# Reading a minibinder's interface with a PF08974 domain protein

How does a binder grip a surface where exposed hydrophobic side chains lie among charged ones, most of them acidic? Covering the former risks stripping water from the latter. That is the problem posed by our target, a PF08974 domain protein from Bacillota.

Target sequence: MKIDFDNKQMDLLNKIGFPFSLSEDLSDDDILLIDEKVSEYFQLNGIDNDRVNDIGFLCESIIDCIS

Starting minibinder, 94 residues: PGRLEILAIAEILIERAEKVLDDIDKDKFGLSDKEKKQLKLVAKNLLHVFMLLEHAAIKGEGYQELAEKVKETVKIVFGKVPEKAREILSLIFQ

Computed backbone of the complex, before any changes:
């Protein structure tokens, strides 16, 4: 599966860091790792002061792309 | 808990999270548009975490550790959301 992440999505994914190229065909295992790490990032950084913040919305947009 | 028990729990959590998401869409909780958007993002995050647990249980690898991380995740998320969101999300866990 090849996914065209936008610039903001790519910036976040590069910040998280993955042991594979995000711009090439992604295996099922690659997609599962993205799902796991982005979901964790949402939980730790995507909610503050009782609200989903810009990081949280960005994480969800990435999850939508890989679903 | 064993693999099959964790799998069964994950499937129940998935079903309940999907129902909460559907009920939000059907306006069953009297939420503003902004509140619906916020709560759906959190509920979707929980759903994906439960799906990861289901996958680990099916695979037979890492499900006990992930089950503990899921418990910690729920505590973190519930500590960060408004009380109204906590009440609605609690329907997933009874």
């Amino acid at each position: 599966m090849k996914i065209d992440f936008d610039n903001k999505q790519m910036d976040l994914l590069n910040k998280i860091g993955f042991p594979f190229s995000l711009s090439e065909d992604l295996s099922d295992d690659d997609i599962l790792l993205i799902d796991e790490k982005v979901s964790e990032y949402f939980q730790l950084n995507g909610i503050d002061n009782d609200r989903v913040n810009d990081i949280g919305f960005l994480c969800e947009s990435i999850i939508d792309c890989i679903s | 808990p064993g693999r099959l028990e964790i799998l069964a729990i994950a499937e129940i959590l998935i079903e309940r999270a999907e129902k909460v998401l559907d009920d939000i869409d059907k306006d069953k909780f009297g939420l503003s548009d902004k509140e619906k958007k916020q709560l759906k993002l959190v509920a979707k995050n929980l759903l994906h975490v439960f799906m990861l647990l289901e996958h680990a249980a099916i695979k037979g690898e890492g499900y006990q550790e992930l089950a503990e991380k899921v418990k910690e995740t729920v505590k973190i998320v519930f500590g960060k959301v408004p009380e109204k969101a906590r009440e609605i999300l609690s329907l997933i866990f009874q």

Every structure and outcome here is a computed prediction, untested by experiment. Each mutant is made from the incumbent, the best design so far, and its edits carry forward only if it outranks that design. Residues belong to the binder unless marked as the target's.

## Helix 2, helix 3 and the following loop

Lys44 lies against target Glu60, while Lys80 hydrogen-bonds to the backbone of target Gln43 and Leu44 and touches target Ile47. Is the interaction likely to be reinforced by serine in place of Lys44 and glutamate in place of Lys80?

Result: No, likely undermined. The mutant cannot be placed reliably. Losing two positive charges may suit this acidic target poorly.

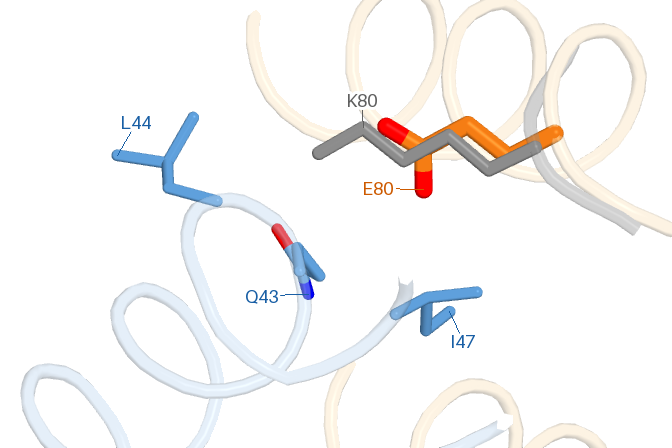
Glutamate (orange) in place of Lys80 (gray), overlaid on the incumbent's pose, with target Gln43, Leu44 and Ile47 (blue). Only one of the repeated predictions is pictured each time, with dashes for its possible hydrogen bonds; the discussion ignores those that don't recur across predictions.

Thr73 hydrogen-bonds to target Gln43, and Pro82 rests on target Asp50. Do valine in place of Thr73 and isoleucine in place of Pro82 improve, impair or maintain binding?

Result: They likely impair it, leaving the pose uncertain. Valine lacks threonine's hydroxyl, though the loop edit could also be responsible.

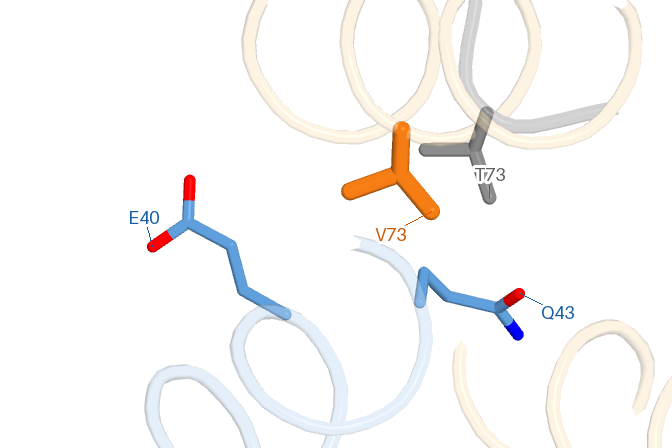
Valine in place of Thr73, with target Glu40 and Gln43.

Asn45 touches target Phe42 and hydrogen-bonds to target Gln43 and the backbone of target Ser39; Val81 grazes target Asp50. With leucine in place of Asn45 and histidine in place of Val81, does binding match, exceed or fall short of the incumbent's?

Result: It is predicted to fall short. No dependable complex emerges, perhaps because leucine cannot supply asparagine's hydrogen bonds.

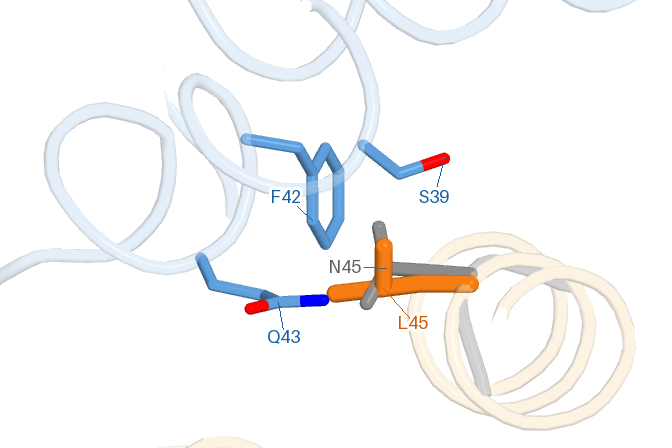
Leucine in place of Asn45, overlaid near target Ser39, Phe42 and Gln43.

Leu41 covers target Val52, Phe57 and Glu60. Consider lysine in place of Leu41, with leucine in place of Pro82 beside target Asp50. Does this raise, lower or preserve binding?

Result: It lowers predicted binding and leaves the contacts unresolved. Burying a charge against hydrophobic groups is one plausible cost.

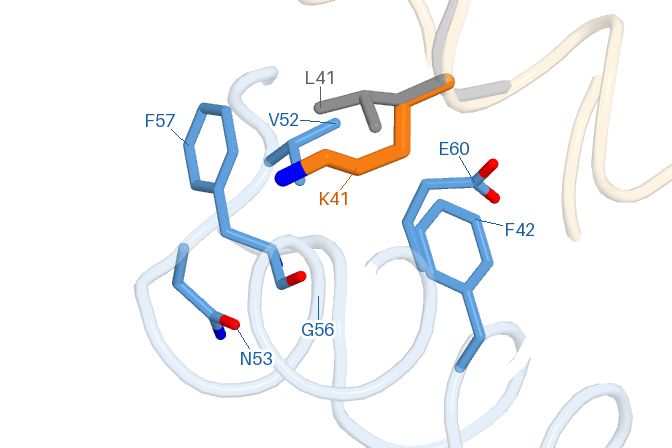
Lysine in place of Leu41, overlaid near target Phe42, Val52, Phe57 and Glu60.

Return to the lysines beside target Glu60 and Ile47. Do asparagine in place of Lys44 and tryptophan in place of Lys80 render the binder less effective?

Result: Yes, likely less effective, with no settled placement. Again both positive charges go, so we cannot apportion the loss.

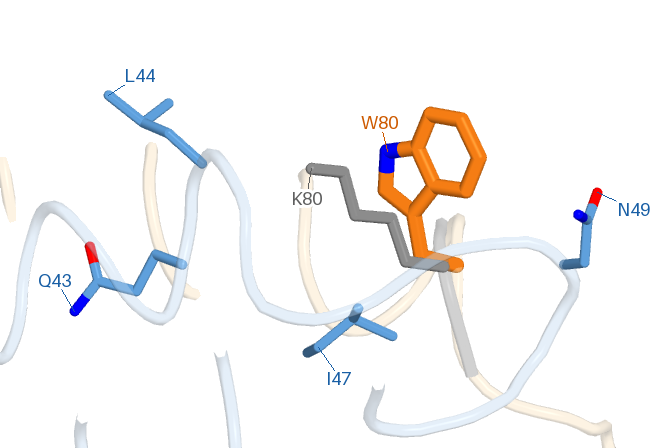
Tryptophan in place of Lys80, overlaid near target Gln43, Leu44 and Ile47.

Ile76 only brushes target Gln43 and Leu44. Is asparagine in place of Ile76 likely to harm binding?

Result: Yes, likely harmful. The pose is unreliable, and such faint original contacts do not explain why.

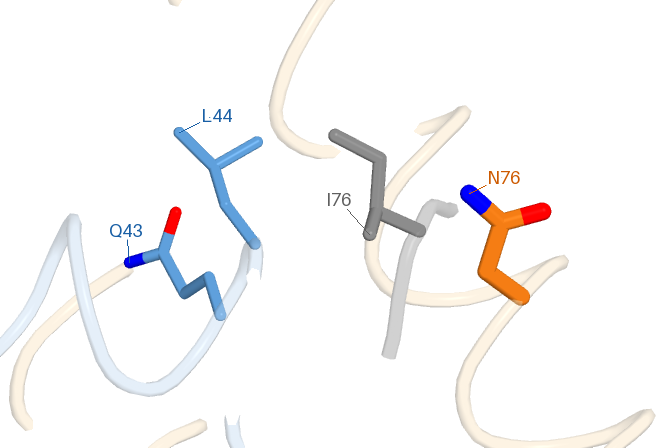
Asparagine in place of Ile76, with target Gln43 and Leu44.

Recall Thr73's hydrogen bond to target Gln43. Is the interaction likely to be reinforced by leucine in place of Thr73 alone?

Result: No, likely undermined. The new contacts are uncertain, but both hydrophobic replacements tried here lack the hydroxyl, suggesting that it matters.

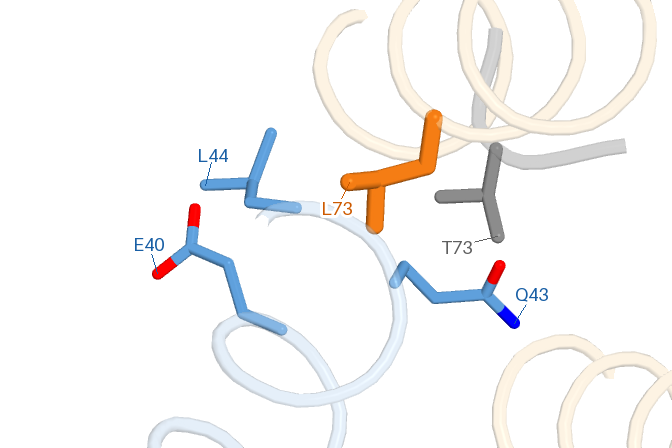
Leucine in place of Thr73, with target Glu40, Gln43 and Leu44.

## The start of helix 2

Lys34 sits near target Arg51, and Lys37 leans on target Phe57. Do aspartate in place of Lys34 and arginine in place of Lys37 improve, impair or maintain binding?

Result: They likely improve it greatly, and this mutant becomes the incumbent. Asp34 forms a salt bridge with target Arg51, Arg37 stays on target Phe57, and Lys44 gains a bridge to target Asp64. Turning repulsion into attraction probably helps, although neither edit is tested alone.

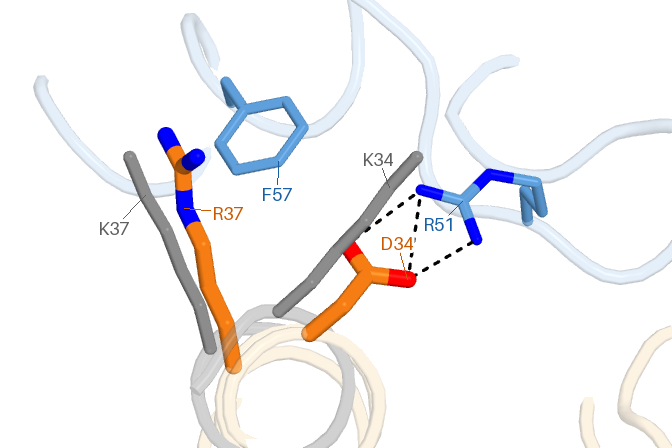
Aspartate in place of Lys34 and arginine in place of Lys37, with target Arg51 and Phe57.

## Across the two helices

Val42 skims target Phe42, Ile47 and Val52, while Lys80 holds the backbone of target Gln43 and Leu44. With isoleucine in place of Val42 and arginine in place of Lys80, does binding match, exceed or fall short of the incumbent's?

Result: It is expected to fall short. Ile42 settles against target Ile47 and Val52, but Arg80 hydrogen-bonds only to target Leu44, and Lys44 loses target Asp64. The lost polar contacts may outweigh the added packing.

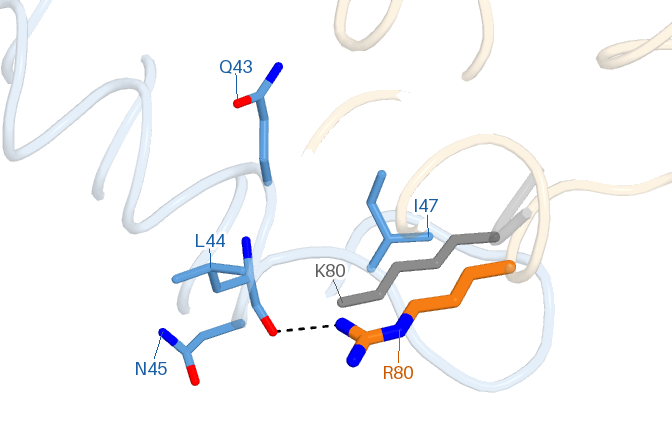
Arginine in place of Lys80, with target Gln43, Leu44 and Ile47.

Arg37 meets target Phe57, and Asn45 bonds to target Ser39 and Gln43. Consider proline in place of Arg37 and aspartate in place of Asn45. Do they raise, lower or preserve binding?

Result: They sharply lower predicted binding, yielding no trustworthy pose. Proline can disrupt a helix, and aspartate lacks asparagine's hydrogen-bond donor; either might suffice.

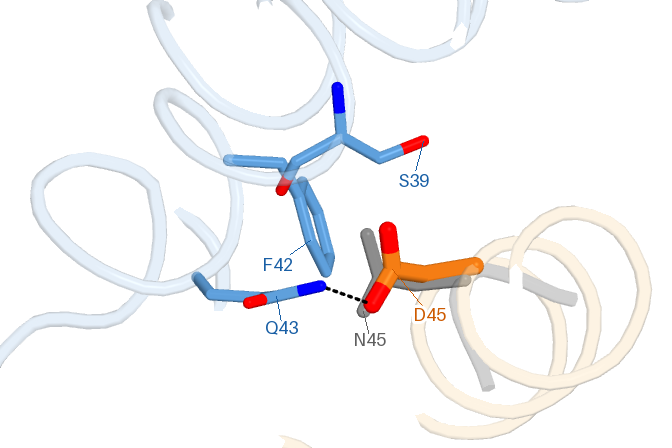
Aspartate in place of Asn45, with target Ser39, Phe42 and Gln43.

Lys44 now bridges target Glu60 and Asp64, while Val81 grazes target Ile47 and Asp50. Do glutamate in place of Lys44 and glycine in place of Val81 render the binder less effective?

Result: Yes, likely far less effective. The geometry is unresolved, but glutamate would presumably repel the two acids that lysine bridged, and glycine may loosen the loop.

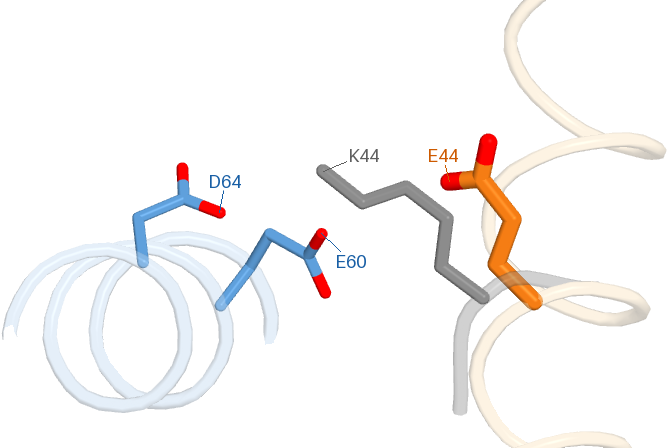
Glutamate in place of Lys44, with target Glu60 and Asp64.

Between them, Asn45 and Lys80 hydrogen-bond to target Ser39, Gln43 and Leu44. Are isoleucine in place of Asn45 and asparagine in place of Lys80 likely to harm binding?

Result: Yes, likely very harmful, with no clear docking. Isoleucine's side chain cannot hydrogen-bond, and asparagine probably lacks the reach needed at position 80.

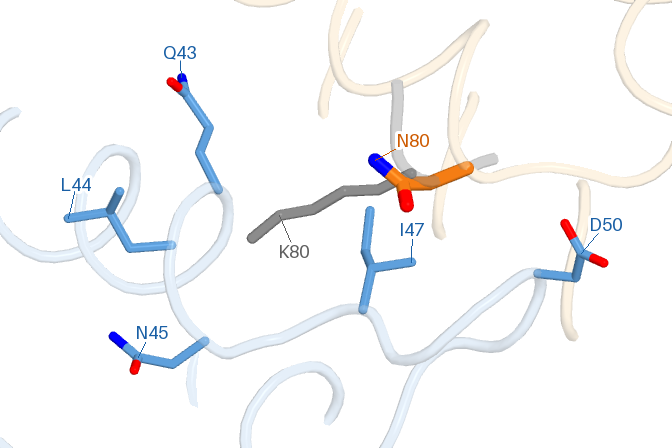
Asparagine in place of Lys80, with target Gln43, Leu44 and Ile47.

His48 hydrogen-bonds to target Asp35 and touches target Ile63. Is the interaction likely to be reinforced by tyrosine in place of His48?

Result: No, likely severely undermined. Without a reliable complex, we can only infer that the longer tyrosine fits poorly where histidine both bonds and packs.

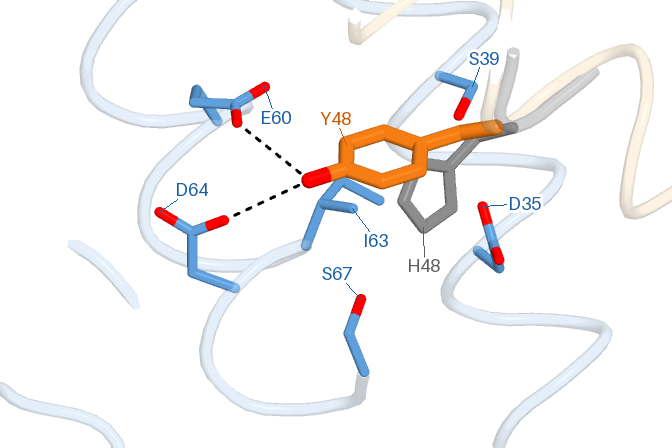
Tyrosine in place of His48, with target Asp35, Ile63 and Ser67.

Gln38 contacts target Arg51 and Val52, bonding to the latter's backbone, and Asn45 engages target Ser39, Phe42 and Gln43. Do glutamate in place of Gln38 and phenylalanine in place of Asn45 improve, impair or maintain binding?

Result: They likely impair it greatly, and placement becomes doubtful. Every mutant replacing Asn45 fares worse, suggesting that its amide matters, though each carries a second edit.

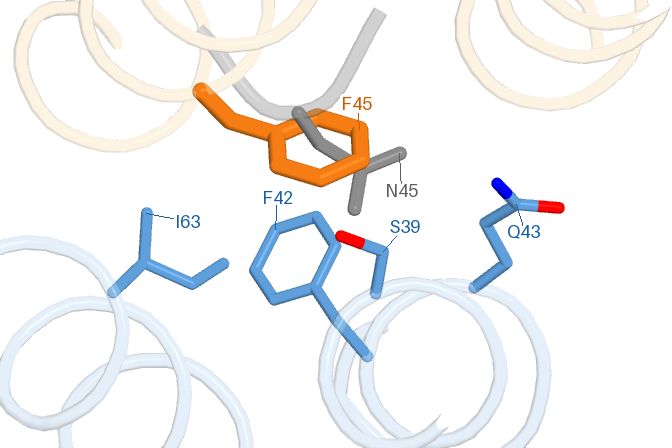
Phenylalanine in place of Asn45, with target Ser39, Phe42 and Gln43.

Ile76 still brushes target Gln43 and Leu44. With tyrosine in place of Ile76, does binding match, exceed or fall short of the incumbent's?

Result: Modelled binding falls short. Tyr76 rests on target Leu44 and Lys80 gains a bond to the backbone of target Ile47, but salt bridges to target Asp29, Glu36 and Asp64 disappear. The ring may shift the binder.

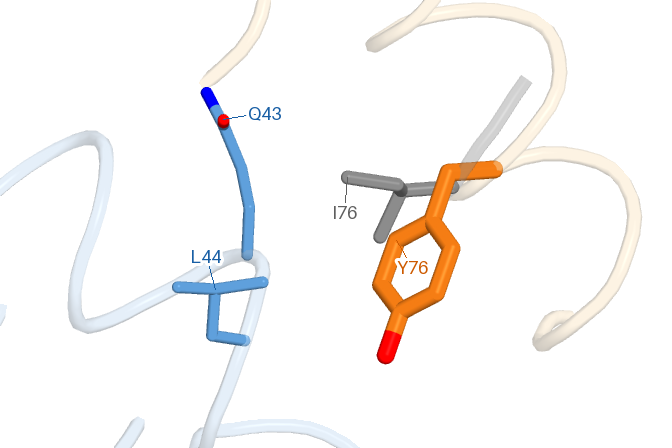
Tyrosine in place of Ile76, with target Gln43 and Leu44.

## Around target Arg51 and Phe57

Gln38 lies against target Arg51 and Val52. Consider aspartate in place of Gln38. Does it raise, lower or preserve binding?

Result: It raises predicted binding, giving a new incumbent. Asp38 keeps both neighbours, without the backbone hydrogen bond, and takes over Asp34's bridge to target Arg51. Val42 now meets target Phe42. Position 38 may be the better place from which to pair with that arginine.

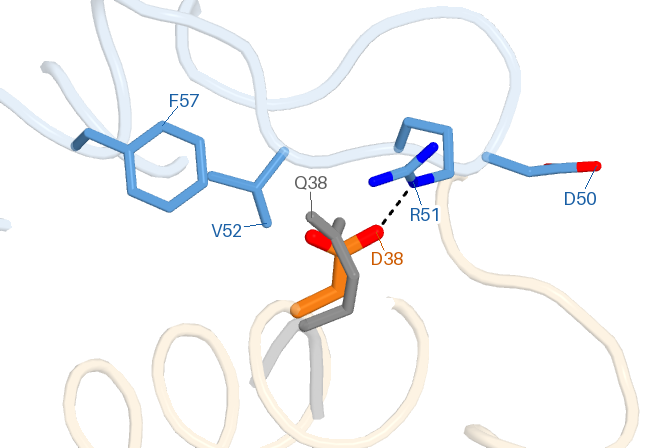
Aspartate in place of Gln38, with target Arg51 and Val52.

Arg37 lies along target Phe57. Does glutamate in place of Arg37 render the binder less effective?

Result: Yes, likely far less effective. Glu37 still touches the ring, while His48 loses packing against target Asp35. These contacts hardly explain so large a drop; repulsion from the acidic target may contribute.

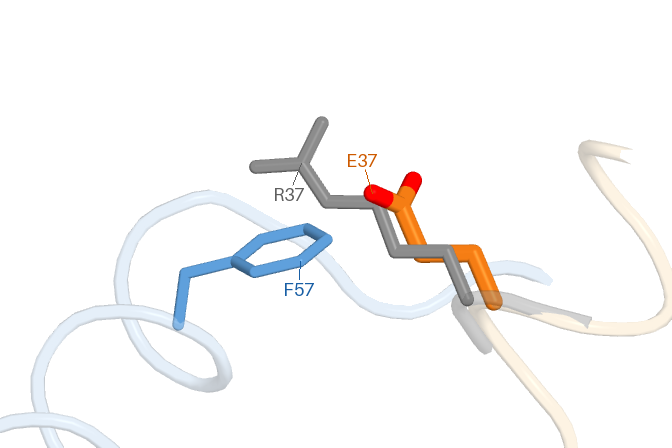
Glutamate in place of Arg37, with target Phe57.

Lys40 has no consistent target partner, while Leu41 contacts target Phe42, Val52, Phe57 and Glu60. Are arginine in place of Lys40 and alanine in place of Leu41 likely to harm binding?

Result: No, likely very beneficial, and both edits join the incumbent. Ala41 keeps the three hydrophobic partners, Arg40 grazes target Glu60, and His48 gains a hydrogen bond to target Ser67. A smaller side chain may let the helix sit closer, though we cannot separate the two edits.

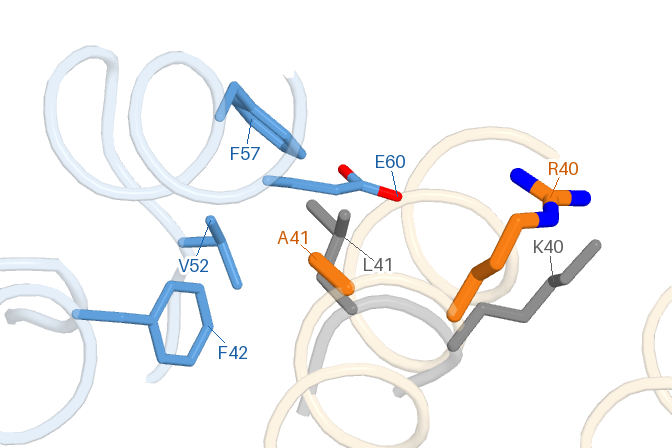
Arginine in place of Lys40 and alanine in place of Leu41, with target Phe42, Val52, Phe57 and Glu60.

Asp34 now only skims target Arg51, while Asp38 bridges it and bonds to the backbone of target Val52. Is the interaction likely to be reinforced by glycine in place of Asp34 and leucine in place of Asp38?

Result: No, likely greatly undermined. Gly34 makes no lasting contact, Leu38 merely touches target Asp50 and Arg51, and Ala41 and Val42 lose hydrophobic packing. The polar contacts probably help seat this end of the helix.

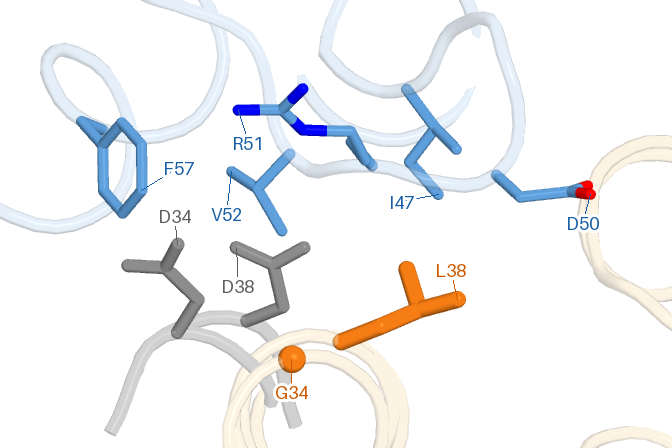
Glycine in place of Asp34 and leucine in place of Asp38, with target Asp50, Arg51 and Val52.

## The whole interface

The best design carries Asp34, Arg37, Asp38, Arg40 and Ala41. It ranks far above the start in predicted binding, with a confidently modelled interface.

Final sequence: PGRLEILAIAEILIERAEKVLDDIDKDKFGLSDDEKRDLRAVAKNLLHVFMLLEHAAIKGEGYQELAEKVKETVKIVFGKVPEKAREILSLIFQ

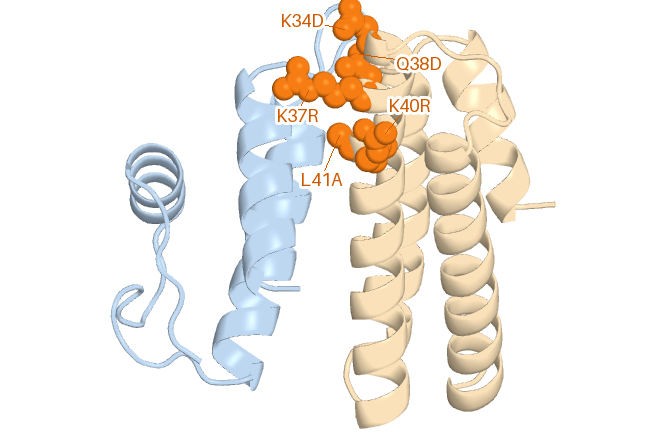
The final complex, with the target pale blue, the binder pale orange and side chains that differ from the start as orange spheres.

So what does this target want? Early in helix 2, the predictions favor aspartate at 38 facing target Arg51, a long basic side chain at 37 over target Phe57, and, tested together with Arg40, a small alanine at 41 against the hydrophobic patch. Farther along, they favor keeping Lys44 for target Glu60 and Asp64, and the hydrogen-bonding side chains of Asn45, His48, Thr73 and Lys80.

Single edits argue against glutamate at 37, tyrosine at 48, leucine at 73, and asparagine or tyrosine at 76. Paired edits caution, less directly, against lysine at 34 or 41, leucine at 38, an acid at 44, and replacing Asn45 or Lys80.